Fitting a nanobody to a DUF5615 protein

How can a binder cover a greasy patch that has charged groups along its border? Burying nonpolar side chains is usually favorable, but polar neighbors that lose their water need new partners. This site on a DUF5615 domain-containing protein from Candidatus Curtissbacteria poses that problem, with tryptophan, leucine and isoleucine lying near several glutamates.

The target sequence is: MLVPKAISDEQVALISKKDKRILITKDEDFTEYSQDAIFGVIWLRIPQSDLKVLLSSFEKLLSAGESFSNKLVILKSNTWDILELGSWE

The starting nanobody is: QVQLVESGGGLVRTGGSLRLSCAASGSNPRIALAKWYRQAPGLQREWIATIFYNGVTVYASSVEGRFTGSRENEETVYLYLNNLEPEDTAVYYCEVRLRGDRRRYWGQGTQVTVSS

All structures and binding effects here are computed, not measured, and may be mistaken. Residues are numbered sequentially along each chain, without an antibody numbering scheme.

At the start, F52 in the nanobody's second binding loop, CDR2, rests against target T31, W43, L72, I74 and L83. Binder V58 and framework W47 also cover target W43. Target E32 forms salt bridges with K35 in CDR1 and R97 in CDR3, but also lies near the binder's E95. Each mutant is built on the best design so far and compared with it.

What happens when two CDR2 aromatics become glutamine in F52->Q/Y59->Q?

Prediction: The mutant ranks far lower and cannot be placed reliably on the target. Binder F52 previously covered the nonpolar patch, while Y59 hydrogen-bonded to target R45 through its backbone. Glutamine keeps that backbone but cannot imitate a greasy ring, so position 52 is the likelier cause, although the two mutations are not separated.

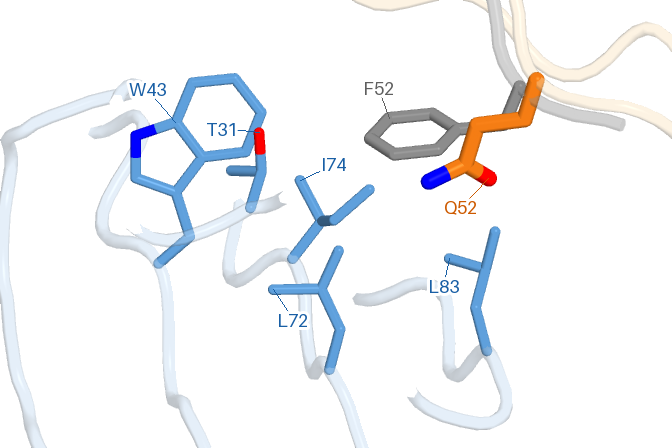
F52->Q laid onto the earlier pose, with the old side chain gray, the new one orange, and target T31, W43, L72, I74 and L83 blue. Each close-up shows one of several predicted models, with close polar atoms joined by dashes; the text goes by what most predictions agree on, which may be fewer bonds.

How does N54->V/R97->Q, spanning CDR2 and CDR3, fare?

Prediction: It ranks lower, with no dependable pose. Binder N54 only grazed target L83, whereas R97 paired with target E32. Neutral glutamine cannot keep that salt bridge, but the valine could also be responsible.

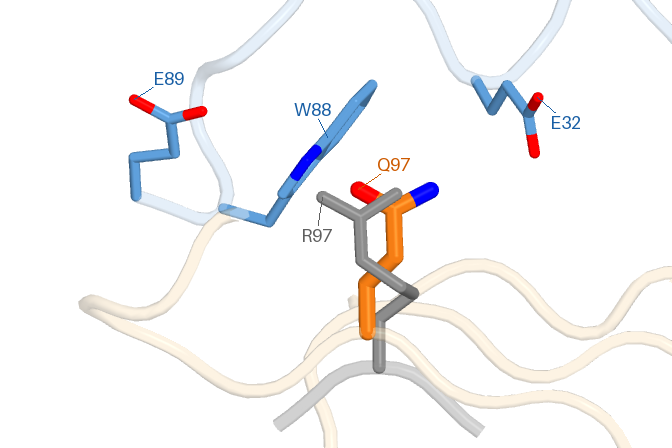
R97->Q beside target E32, W88 and E89.

What does a proline in CDR3, R99->P, do?

Prediction: The rank is about the same, and the mutation is not kept. Arginine brushes target W88, and proline brushes W88 and E89, while binder L33 gains contact with W88. Neither side chain at 99 appears to contribute much directly.

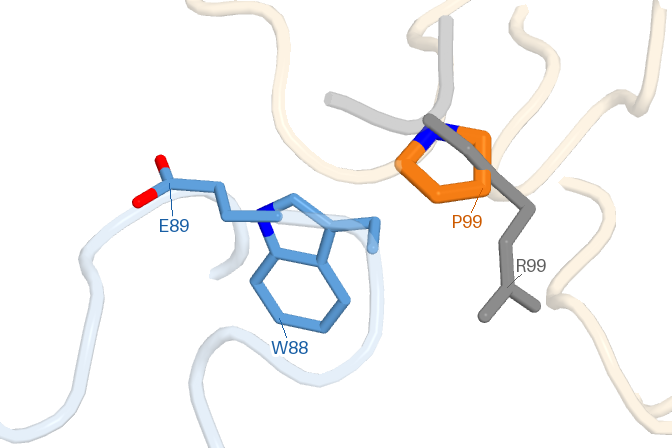
R99->P near target W88 and E89.

What about changing adjacent CDR3 residues with L98->F/R99->S?

Prediction: This mutant roughly ties with the start, which remains the best design so far. Both positions only skim target W88 before and after, so the added ring finds no substantial packing.

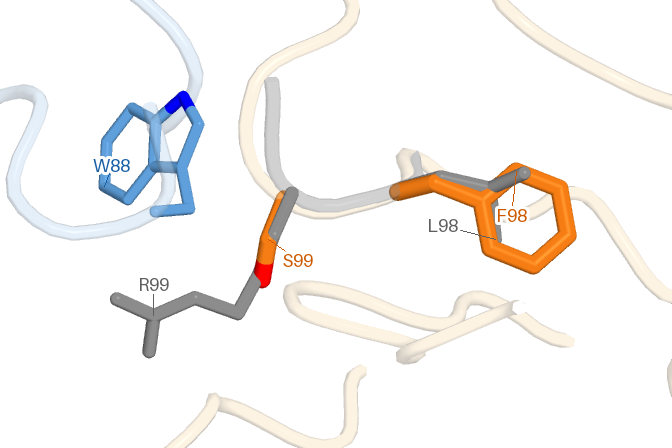
L98->F/R99->S with target W88.

How does A32->M/R97->S, lengthening a CDR1 side chain and shortening one in CDR3, compare?

Prediction: It ranks higher, and both mutations are carried forward. Binder A32 lay against target W88, whereas M32 meets G86. Binder S97 gives up the salt bridge and hardly reaches target E32. Elsewhere, binder K35 gains hydrogen bonds to target T31 and the E28 backbone, binder N54 settles against target L83, and binder Y53 loses its packing with target S87. This rearrangement may explain the gain, and it shows that the salt bridge from 97 is dispensable here.

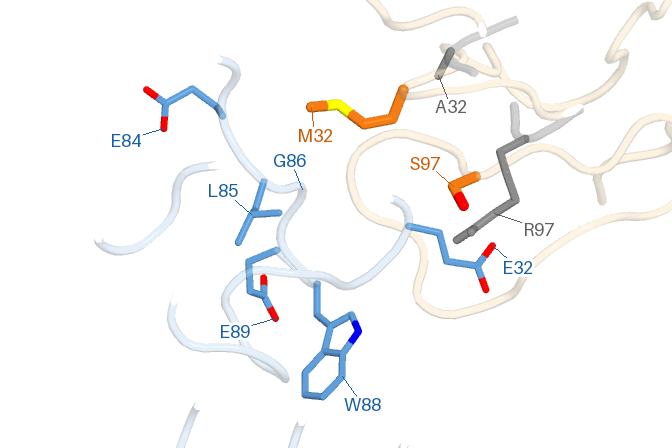
A32->M/R97->S among target E32, G86, W88 and their neighbors.

What follows from T50->S/E95->N/R99->P, one mutation in CDR2 and two in CDR3?

Prediction: The combination ranks higher and becomes the best design so far. None of the new residues holds a steady target contact, and binder K35 loses its bond to target T31. However, asparagine at 95 removes a negative charge close to target E32. Relief of repulsion is a plausible explanation, though that mutation is not tested alone.

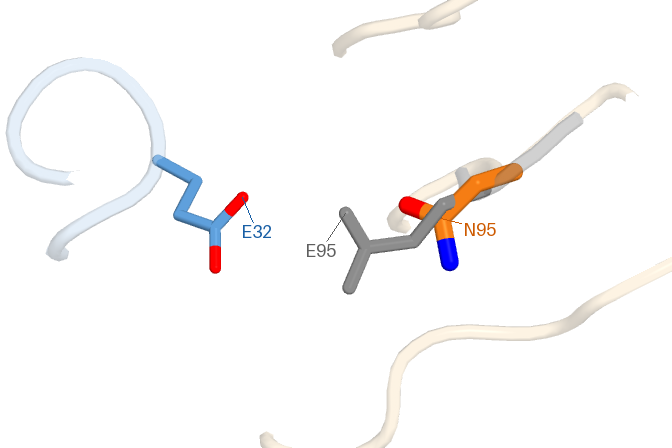
E95->N beside target E32.

Where does L33->V/Y53->H, with smaller side chains in CDR1 and CDR2, land?

Prediction: It ranks lower. Binder V33 still contacts target E32, as leucine did. Binder Y53 covered target L83 and hydrogen-bonded to the E84 backbone, but H53 merely grazes E84. Binder K35 also loses its salt bridge to target E28, which binder Y37 now touches. The lost tyrosine contacts may matter most, but valine could share the blame.

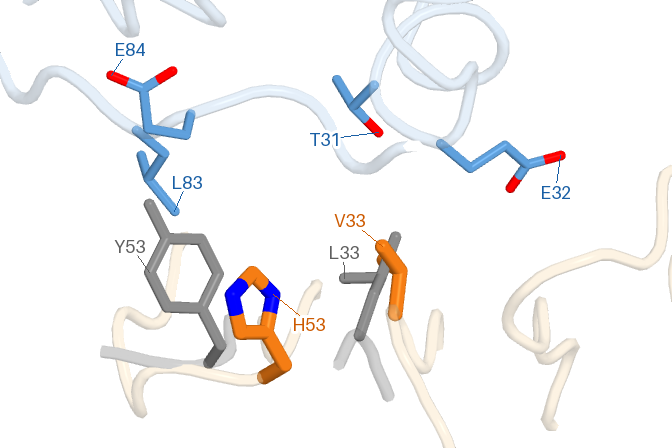
L33->V/Y53->H with target T31, E32, L83 and E84.

What if L33->E/R104->N adds an acid to CDR1 and removes a positive charge from CDR3?

Prediction: The pair ranks higher and is kept. Binder L33 leaned on target E32, while E33 lies against target T31 and hydrogen-bonds to it. At binder position 104, a hydrogen bond to target E32 replaces arginine's packing and salt bridge. Binder K35 regains its bond to target T31 and loses its salt bridge to E28. Well-placed polar groups seem to count for more here than overall charge.

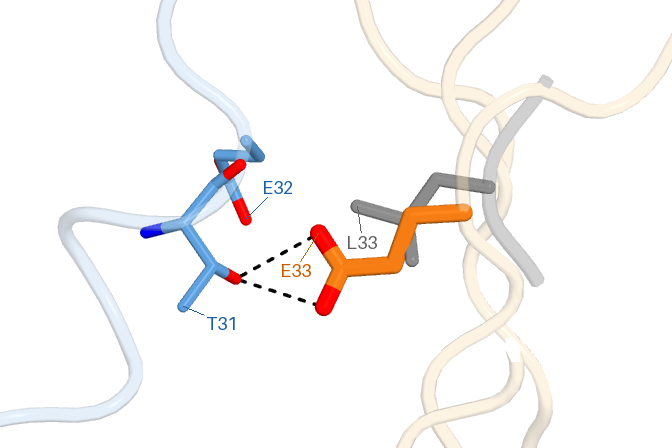
L33->E next to target T31 and E32.

Does P99->K in CDR3 make a difference?

Prediction: Lysine ranks higher and is carried forward. Proline lightly touched target S87, and lysine has no steady partner, so the contacts do not explain the gain. Positive charge alone is a doubtful reason, since arginine and proline ranked alike earlier.

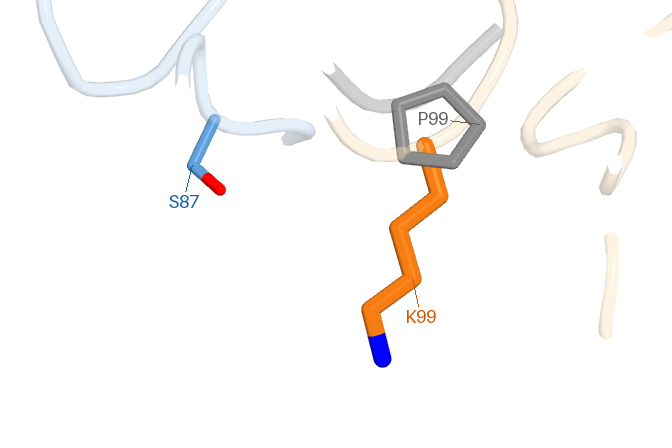
P99->K near target S87.

How does the design respond to E33->P/N54->D in CDR1 and CDR2?

Prediction: It ranks far lower, and its placement becomes uncertain. Proline cannot reproduce the side-chain hydrogen bond from binder E33 to target T31, and it restricts the backbone. Aspartate puts a charge where binder N54 met the nonpolar target L83. Either mutation, or both, could be disruptive.

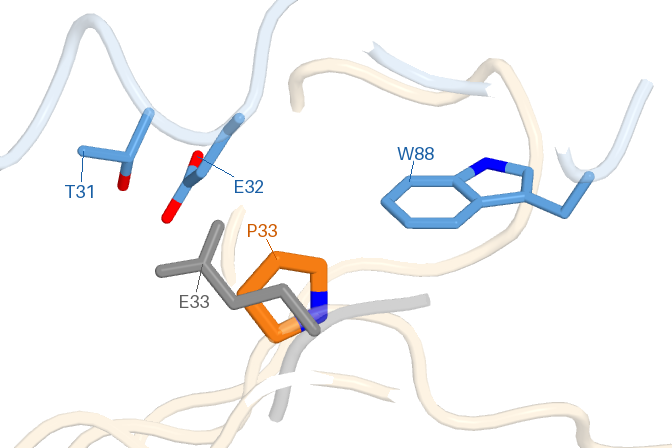
E33->P with target T31, E32 and W88.

What does restoring the CDR3 arginine alone, N104->R, do?

Prediction: The mutant ranks lower. Arginine trades asparagine's hydrogen bond for packing and a salt bridge with target E32. Binder K35 gains packing with E32 but loses its bond to target T31, and the binder T57 backbone gains a bond to target K76. A backbone hydrogen bond between binder G100 and target S87 disappears, suggesting that the longer side chain shifts CDR3.

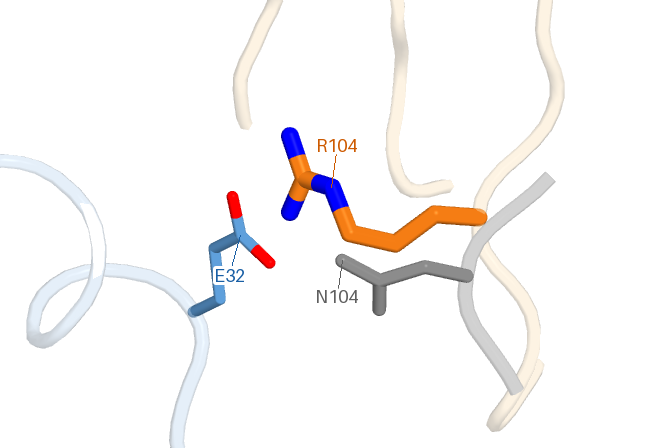
N104->R beside target E32.

And if that mutation comes with two others, as E33->L/R103->G/N104->R?

Prediction: This also ranks lower. Binder L33 leaves target T31 for E32, R104 bridges to that same glutamate, and CDR3 position 103 has no steady contact either way. The bonds from binder K35 to target T31 and binder G100 to target S87 are again missing.

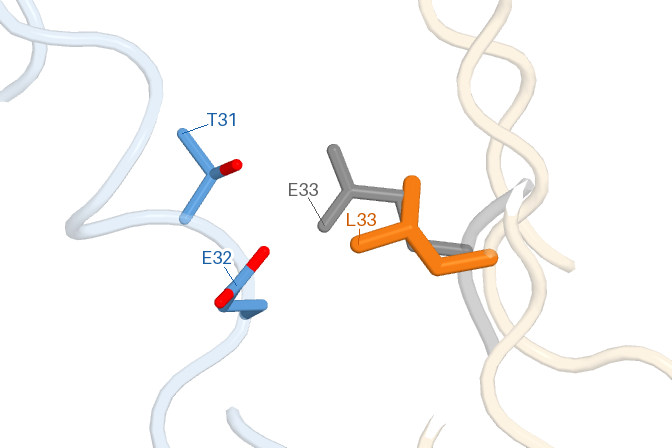
E33->L from the triple mutant, with target T31 and E32.

What does E33->L do by itself?

Prediction: Leucine ranks lower. It touches target T31 and E32, but its side chain cannot hydrogen-bond. Binder K35 and G100 lose their bonds to target T31 and S87, although binder Y37 gains one to target E28. This single mutation shows a preference for glutamate over leucine, probably because glutamate can pair with the threonine hydroxyl.

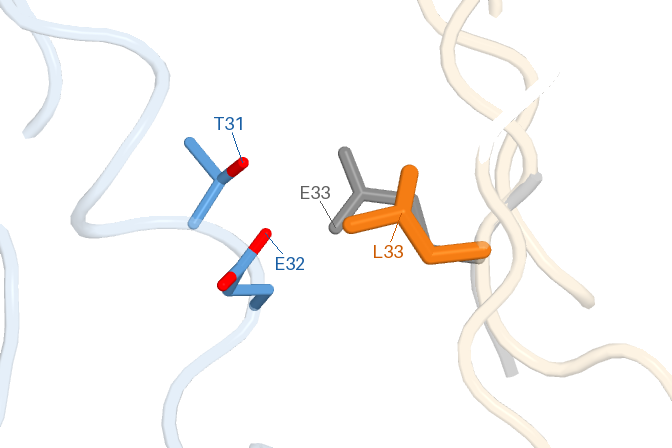
E33->L alone, with target T31 and E32.

How does E33->L/S50->T/N95->E, restoring a starting residue in each loop, compare?

Prediction: It ranks far lower. Binder L33 exchanges the bond to target T31 for contact with E32, T50 loses serine's faint touch on target W43, and binder E95 puts a like charge back beside target E32. New interactions from binder K35 and Y37 to target E28 do not compensate. The drop exceeds that of E33->L alone, implicating position 50 or 95, with repulsion at 95 the more natural reading.

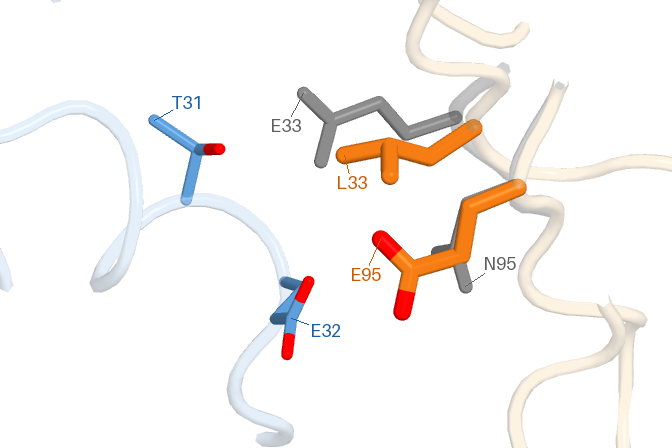
E33->L/N95->E near target T31 and E32.

What comes of pairing E33->L/N104->R?

Prediction: The result is a lower rank. Both restored side chains press against target E32, the arginine forming a salt bridge. Binder K35 gains contacts with target E28 and E32, and binder Y37 bonds to E28. Yet the hydrogen bonds to target T31 and S87 are lost, and the added salt bridges apparently do not offset the rearrangement.

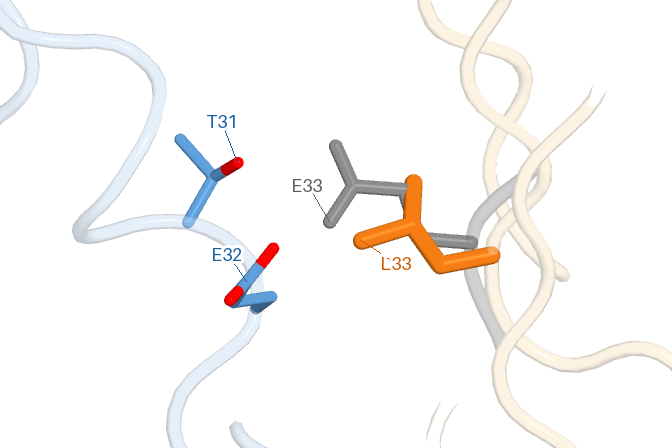
E33->L from the double mutant, with target T31 and E32.

What is the effect of R103->G alone in CDR3?

Prediction: The rank is essentially unchanged, and arginine stays. Neither residue has a steady target contact. Binder K35 loses its hydrogen bond to target T31 here too, so that loss alone is unlikely to explain the preceding drops.

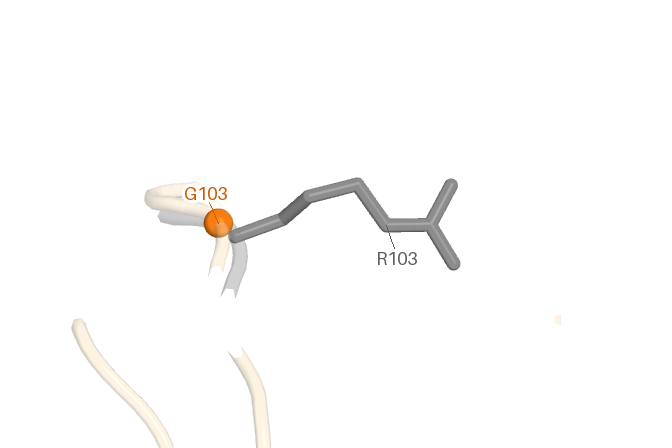
R103->G, with no target residue close enough to draw.

The overall best design carries A32->M/L33->E/T50->S/E95->N/R97->S/R99->K/R104->N. It ranks far higher than the start, and its interface is predicted with confidence.

Its sequence is: QVQLVESGGGLVRTGGSLRLSCAASGSNPRIMEAKWYRQAPGLQREWIASIFYNGVTVYASSVEGRFTGSRENEETVYLYLNNLEPEDTAVYYCNVSLKGDRRNYWGQGTQVTVSS

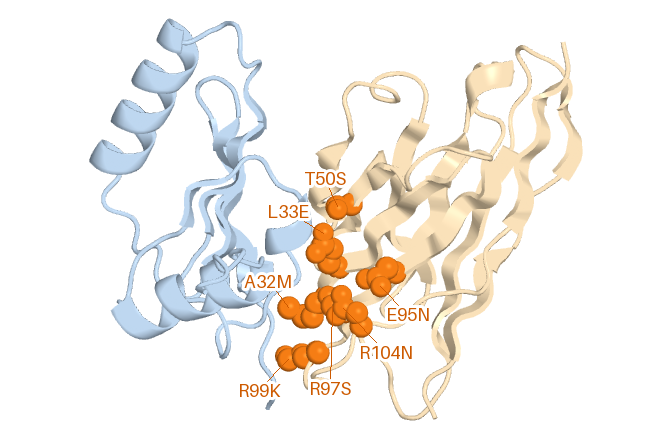
The final complex, with the target pale blue, the binder pale orange and side chains that differ from the start as orange spheres.

What does this target want from a binder? The predictions favor an aromatic and nonpolar core, with binder W47, F52 and V58 covering the strand surface around target W43 and I74. Binder Y53 and N54 extend that cover over target L83, while the backbones of binder Y59 and G100 hydrogen-bond to target R45 and S87.

At the polar border, they favor glutamate at binder position 33 to meet target T31, with lysine at 35 and asparagine at 104 to meet target E32. Neutral N95 is favored together with S50, as is M32 with S97, and lysine at 99 helps without an evident contact.

The predictions argue against leucine at binder position 33 and arginine at 104. With less certainty, because these mutations came in combinations, they also discourage an acid at 95 or 54, proline at 33, and replacing the CDR2 aromatics. Near these target glutamates, an extra salt bridge is no guarantee of stronger predicted binding.